The target is a bacterial protein containing a DUF2188 domain, and the sequence shown may be only that domain. The binding site spans several β-strands and their adjoining loops, where histidines and aliphatic side chains lie among many charged residues.

Target sequence: MSKNIHITPREKGWAVKIEGNQKASKVLPTQQEAIEAGRQKAKDNHSELLIHSKDGKINRRDSFGNDNFPPRG

The binder is a nanobody with this starting sequence: QVQLVESGGGMVQPGGSLRLSCAASGFTGRVNFESWVRRAPGKGPEWVSVILYDGSFISYADSVEGRFTISRDNAKNTLYLQMNSLKPEDTALYYCARFERRGRDSSQYWGQGTQVTVSS

Predicted complex (target, then binder):
Amino acid sequence: MSKNIHITPREKGWAVKIEGNQKASKVLPTQQEAIEAGRQKAKDNHSELLIHSKDGKINRRDSFGNDNFPPRG
Amino acid sequence: QVQLVESGGGMVQPGGSLRLSCAASGFTGRVNFESWVRRAPGKGPEWVSVILYDGSFISYADSVEGRFTISRDNAKNTLYLQMNSLKPEDTALYYCARFERRGRDSSQYWGQGTQVTVSS
């Protein structure tokens, strides 16, 4: 099972967490920095990046499985 | 047809404890993860905690870490939030949210909330 990457809010900054790990891989000052770091980890894992907003909404930004560019079909 | 029903809210003194439940019914998709979100009077929603369906990923907001424990009973399709050491600032309407994944699409569903009031 591919391990997805979650970006979760913190009081000061944003945590980058890999599914299955209890500790954040990184905590970064801005959401954009956390997303950039999380994107790289999702690429390495061939998985998805899931972004948790402070208001509880979930934004899935990127999928890095066997994704093709340009898209098939 | 799908439904999330929160329960377990109530009035409690500071320092007290409550356990919230969120029962899911009618869902035919596979849950990916579930979360608790709260809305204090006059404020916008605030993410509280999240759990992956198998328990392998859990995260908390800083304001509740160490005091709240999220858990899930997959057999009962029920999400829980154990809230200890409650403070007046924890007063809020607590919603559960369920995130389902279907291919590249995703859906997030919300309950109607259960009120928690922490006051002397």

Residues are numbered sequentially along each chain, not by an antibody scheme. All structures and outcomes here are computed rather than measured, and real binding may differ.

At the start, the binder's first recognition loop, CDR1, sets Phe33 against the target's strands. CDR2 lies by target Lys17 to Gly20, while CDR3 reaches target Glu48, Leu50, Ile58 and Arg60. The framework also takes part, through Pro45, Trp47, Asp62 and Trp110. Each step modifies the running best, initially the starting design, and is compared with it.

## Step 1: Position 108

Changing glutamine 108 to arginine in CDR3 is expected to reduce affinity. The glutamine hydrogen-bonds to the backbone of target Gly56 and Ile58 and rests against Ile58. The arginine cannot be placed reliably, but a longer, charged side chain plausibly fits poorly where a neutral amide meets the backbone.

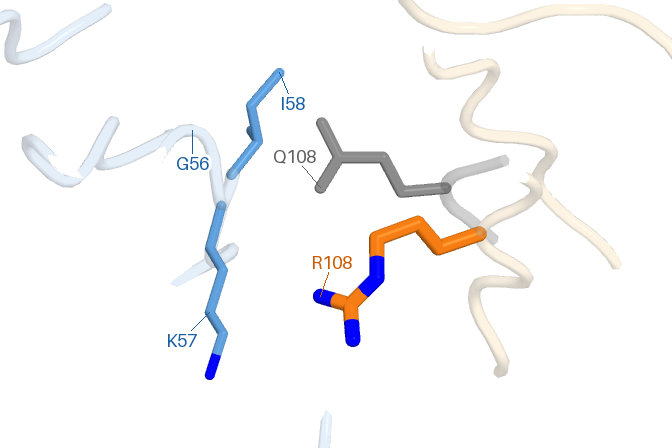
Glutamine 108 to arginine near target Gly56, Lys57 and Ile58, with the old side chain gray, the new one orange and target residues blue. Only one of the repeated predictions is pictured each time, with dashes for its possible hydrogen bonds; the discussion ignores those that don't recur across predictions.

## Step 2: Position 99

Changing phenylalanine 99 to leucine in CDR3 leaves predicted affinity about the same. The ring touches target Leu50 and Ile58, whereas leucine reaches only Ile58. Binder Phe33 also loses its packing against target His52, as does binder Ser59 against target Lys17, apparently at little cost. The change is not kept.

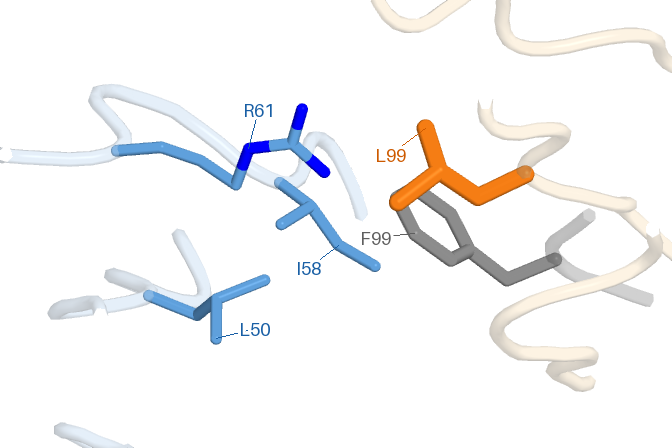
Phenylalanine 99 to leucine, with target Leu50, Ile58 and Arg61.

## Step 3: Position 99

Changing phenylalanine 99 to proline gives a comparable predicted binder. Proline makes no lasting contact, the binder shifts, and packing against target Thr8, Lys17 and His52 is lost elsewhere. The aromatic ring thus seems dispensable in this background, although the running best retains it.

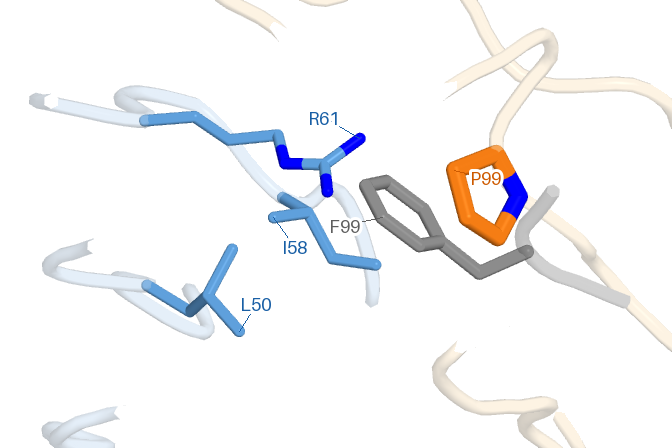
Phenylalanine 99 to proline, beside target Leu50, Ile58 and Arg61.

## Step 4: Position 50

Changing valine 50 to arginine in CDR2 yields a poorer predicted binder. Valine only grazes target His52, and the variant has no dependable modelled arrangement. There may be too little room here for a long side chain whose charge needs water or an acidic partner.

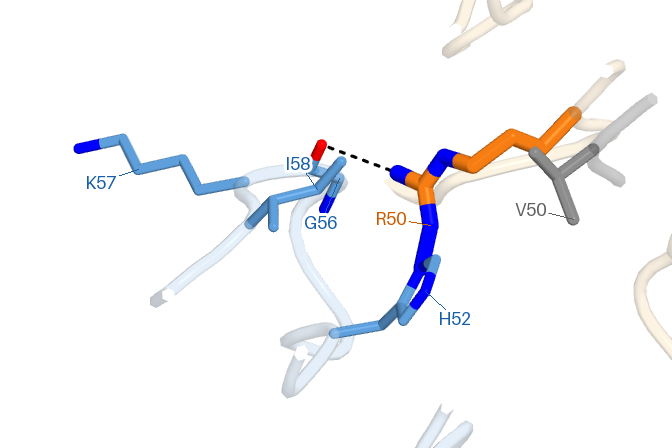
Valine 50 to arginine, with target His52, Gly56, Lys57 and Ile58.

## Step 5: Position 57

The CDR2 change of phenylalanine 57 to histidine is expected to reduce affinity. Phenylalanine lies against target His6, Lys17 and Glu19, while the histidine's placement is uncertain. A benzene ring can cover the hydrocarbon stems of charged residues, a role that the smaller, more polar imidazole probably fills less well.

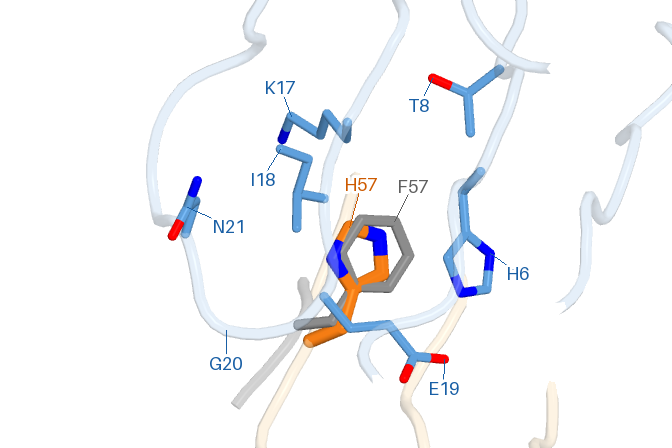
Phenylalanine 57 to histidine, among target His6, Thr8 and Lys17 to Asn21.

## Step 6: Position 104

Changing arginine 104 to serine in CDR3 has little effect on predicted affinity. The arginine hydrogen-bonds to target Arg60 through its own backbone, which serine could in principle do too. The variant's geometry is too uncertain to confirm this.

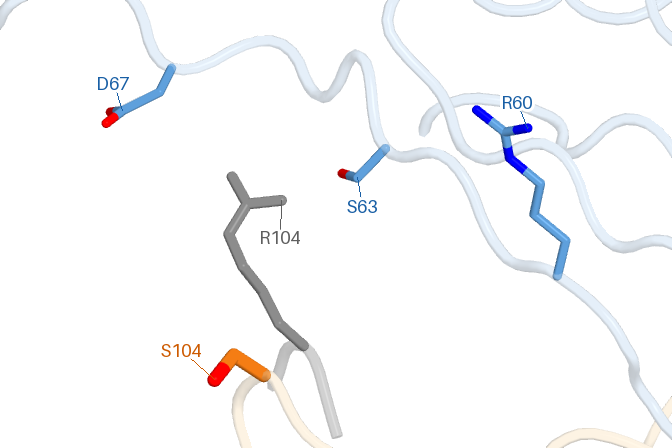
Arginine 104 to serine, with target Arg60, Ser63 and Asp67.

## Step 7: Position 104

Changing arginine 104 to methionine makes neither a better nor a poorer predicted binder. Whether the backbone bond to target Arg60 survives is again unresolved. Tolerance of both a small polar residue and a long nonpolar one suggests that this side chain matters little. Neither change is kept.

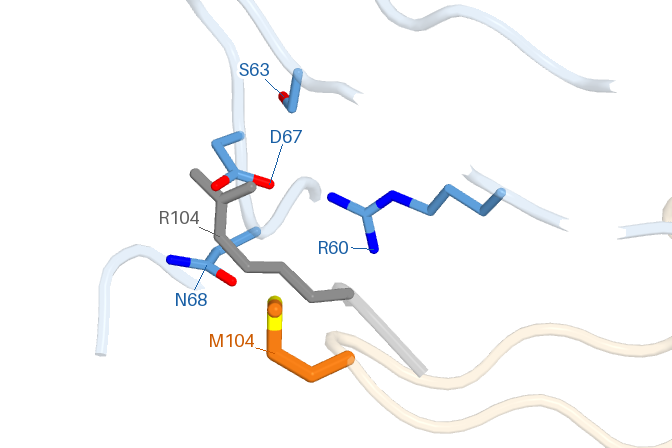
Arginine 104 to methionine, with target Arg60, Ser63, Asp67 and Asn68.

## Step 8: Positions 57, 99 and 101

Together, phenylalanine 57 to serine, phenylalanine 99 to tryptophan and arginine 101 to lysine are expected to reduce affinity. Beforehand, both rings contact the target, and Arg101 of CDR3 forms a salt bridge with target Glu48. None of the new residues can be located with confidence. Losing the ring at 57 is a plausible cause, given step 5, but the effects cannot be separated.

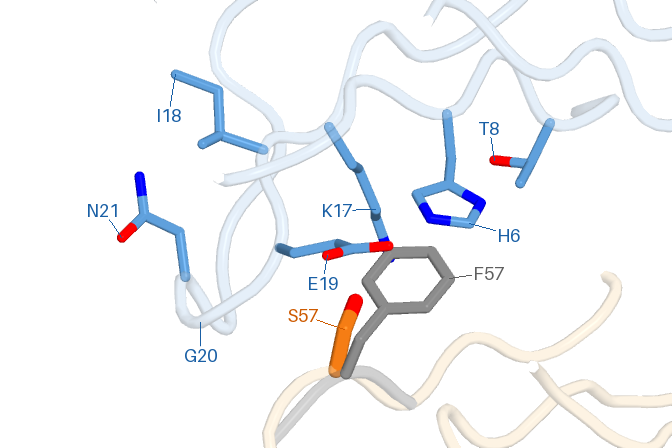
Phenylalanine 57 to serine, overlaid on the earlier design's pose, with target His6, Thr8 and Lys17 to Asn21.

## Step 9: Position 105

Changing aspartate 105 to glutamine in CDR3 leaves expected affinity essentially level. Aspartate only brushes target Arg60, and glutamine finds no steady partner, so the negative charge appears to contribute little. Binder Trp47 and Ser59 lose packing against target Thr8 and Lys17, respectively. The aspartate stays.

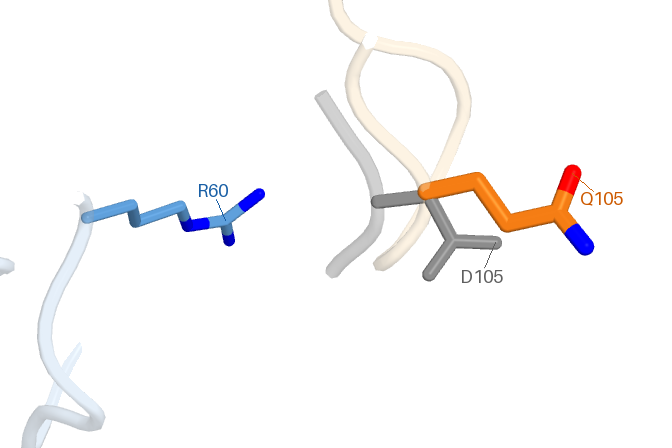
Aspartate 105 to glutamine, beside target Arg60.

## Step 10: Positions 57, 59 and 101

Combining phenylalanine 57 to glutamine, serine 59 to glutamate and arginine 101 to lysine produces a poorer predicted binder. Ser59 of CDR2 originally hydrogen-bonds to target Lys17. Glutamate might pair with that lysine, and binder Lys101 with target Glu48, but the model is too unsure to show either. Removal of Phe57 is again a suspect, though not an isolated one.

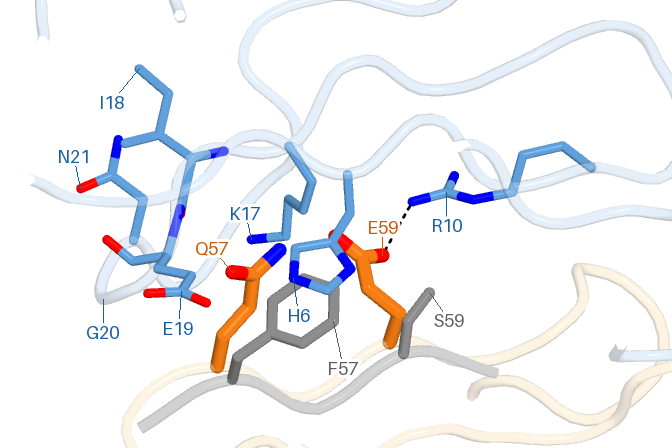
Phenylalanine 57 to glutamine and serine 59 to glutamate, with target His6, Arg10 and Lys17 to Asn21.

## Step 11: Positions 50, 56 and 57

The CDR2 changes valine 50 to histidine, serine 56 to lysine and phenylalanine 57 to threonine are jointly expected to reduce affinity. Ser56 shares a backbone hydrogen bond with target Gly20, next to the surface that binder Phe57 covers. The new contacts are unresolved, and any of the changes could contribute, but every variant lacking Phe57 has fared worse. The starting design remains the running best.

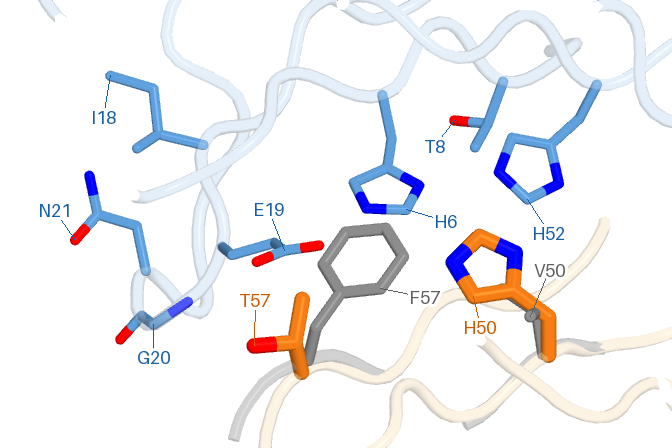
Phenylalanine 57 to threonine and valine 50 to histidine, overlaid on the earlier design's pose, near target His6, Glu19, Gly20 and His52.

## Step 12: Position 33

Changing phenylalanine 33 to valine in CDR1 is expected to enhance affinity greatly. The ring contacts target His6, His52 and Ile58, whereas valine touches only Ile58. Elsewhere, binder Arg101 gains packing against target Arg60, and binder Ser59 loses its packing against target Lys17.

One reading is that the bulky ring crowds the target's strands, and that a compact hydrophobic residue lets the surrounding loops settle. A residue that touches more of the target does not necessarily fit better. This variant becomes the running best.

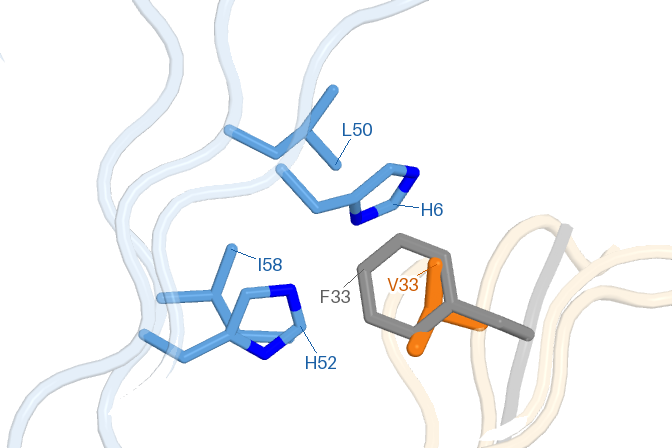
Phenylalanine 33 to valine, with target His6, Leu50, His52 and Ile58.

## Step 13: Position 58

Changing isoleucine 58 to tyrosine in CDR2 results in a similar predicted binder. Isoleucine skims target Lys17, and tyrosine adds only a glancing approach to target Gln22, while binder Val33 loses contact with target Ile58. The side chain seems too peripheral to use the extra bulk, and the change is not kept.

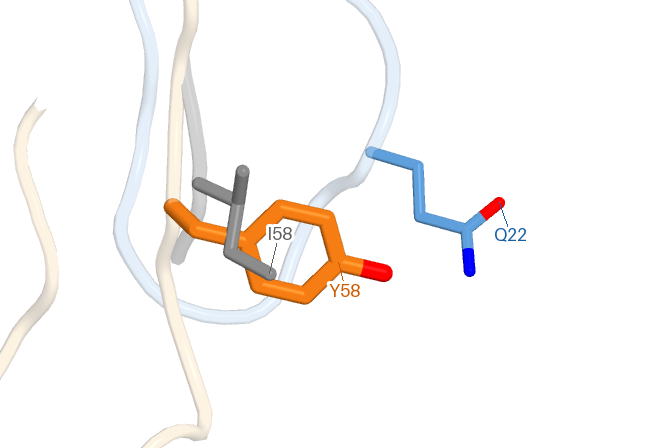
Binder isoleucine 58 to tyrosine, beside target Gln22.

## Step 14: Position 34

Changing glutamate 34 to aspartate in CDR1 gives a better predicted binder. Neither residue touches the target consistently, so the contacts do not explain the result. The shorter side chain may act within the nanobody, perhaps on how neighbouring Val33 is presented. Asp34 joins Val33 in the running best.

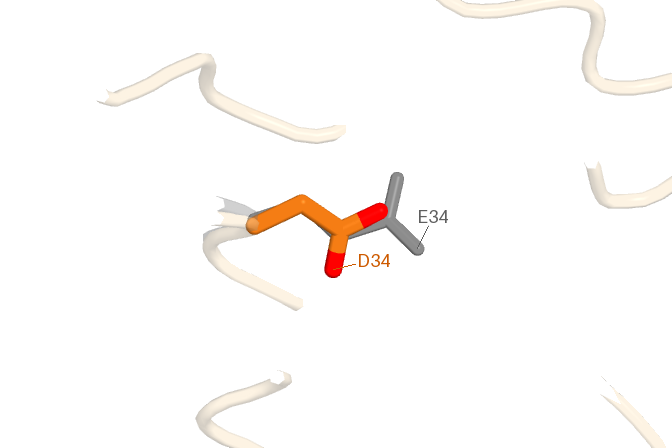
Glutamate 34 to aspartate, with no target residue near enough to be drawn.

## Step 15: Position 108

Changing glutamine 108 to lysine is expected to reduce affinity sharply. In the running best, glutamine bonds to the backbone of target Gly56 and Ile58 and lies against Lys57 and Ile58. The new lysine has no reliable placement. Like arginine in step 1, it cannot accept a hydrogen bond through its side chain and would bring positive charge near target Lys57, which may explain both results. Gln108 stays.

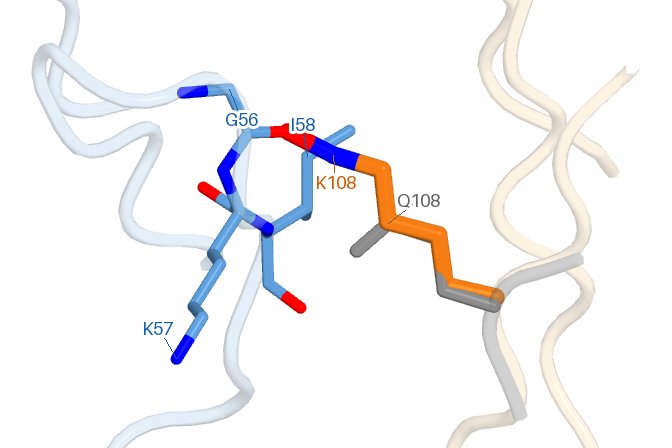
Glutamine 108 to lysine, with target Gly56, Lys57 and Ile58.

## Step 16: Positions 99, 104 and 105

Made together in CDR3, phenylalanine 99 to tryptophan, arginine 104 to lysine and aspartate 105 to phenylalanine are expected to enhance affinity. Tryptophan meets target Leu50, Ile58 and Arg60, just as phenylalanine does in the running best. Positions 104 and 105 make backbone hydrogen bonds to target Arg60 both before and after.

What is new is that Phe105 nestles against target Phe69, Pro70 and Pro71, whose rings offer a good surface for an aromatic side chain. This patch may account for the gain, but no variant tests it alone. All three changes are carried forward.

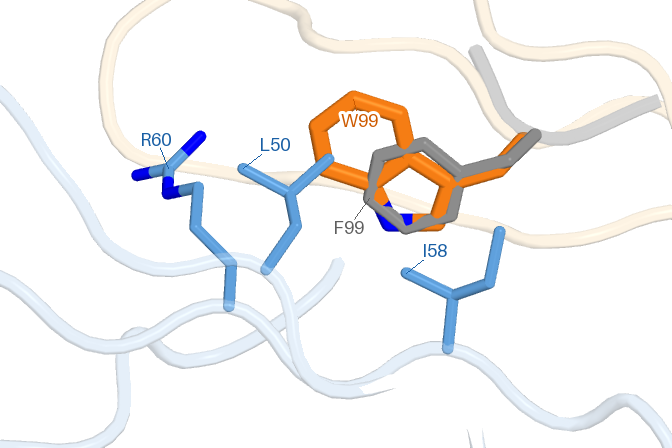
Phenylalanine 99 to tryptophan, with target Leu50, Ile58 and Arg60.

## The resulting design

The best design overall carries Val33, Asp34, Trp99, Lys104 and Phe105. It is a far better predicted binder than the start, and its interface is modelled with moderate confidence.

Final sequence: QVQLVESGGGMVQPGGSLRLSCAASGFTGRVNVDSWVRRAPGKGPEWVSVILYDGSFISYADSVEGRFTISRDNAKNTLYLQMNSLKPEDTALYYCARWERRGKFSSQYWGQGTQVTVSS

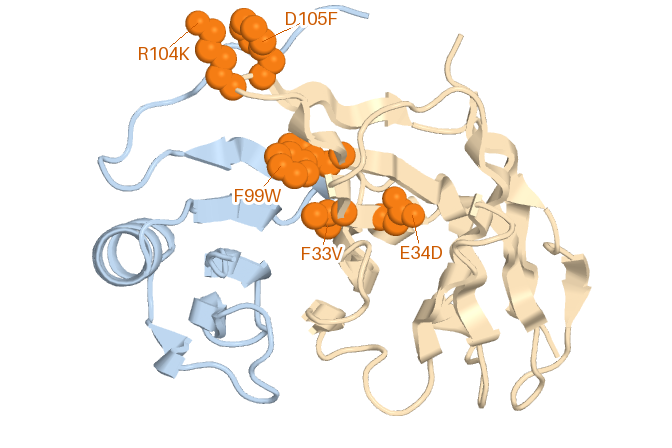
The whole final complex, with the target pale blue, the binder pale orange and side chains that differ from the start as orange spheres.

## What the target asks of a binder

The predictions favor a nonpolar aromatic ring at binder position 57, over target His6, Lys17 and Glu19, and a neutral amide at 108, facing the backbone of target Gly56 and Ile58. They prefer compact valine to phenylalanine at 33 and, for reasons the contacts leave open, aspartate to glutamate at 34.

In CDR3 they favor Trp99, Lys104 and Phe105 as a set, with the loop's backbone bonded to target Arg60 and a ring against the target's Phe69 to Pro71 segment. The modelled interface also retains salt bridges from binder Arg101 to target Glu48 and from binder Asp62 to target Arg10, along with binder Trp47 against target Thr8 and Pro9, although none of these is tested individually.

The changes to avoid, on these predictions, are a positive charge at 108, arginine at 50, a smaller polar residue at 57 and a return to the bulky ring at 33.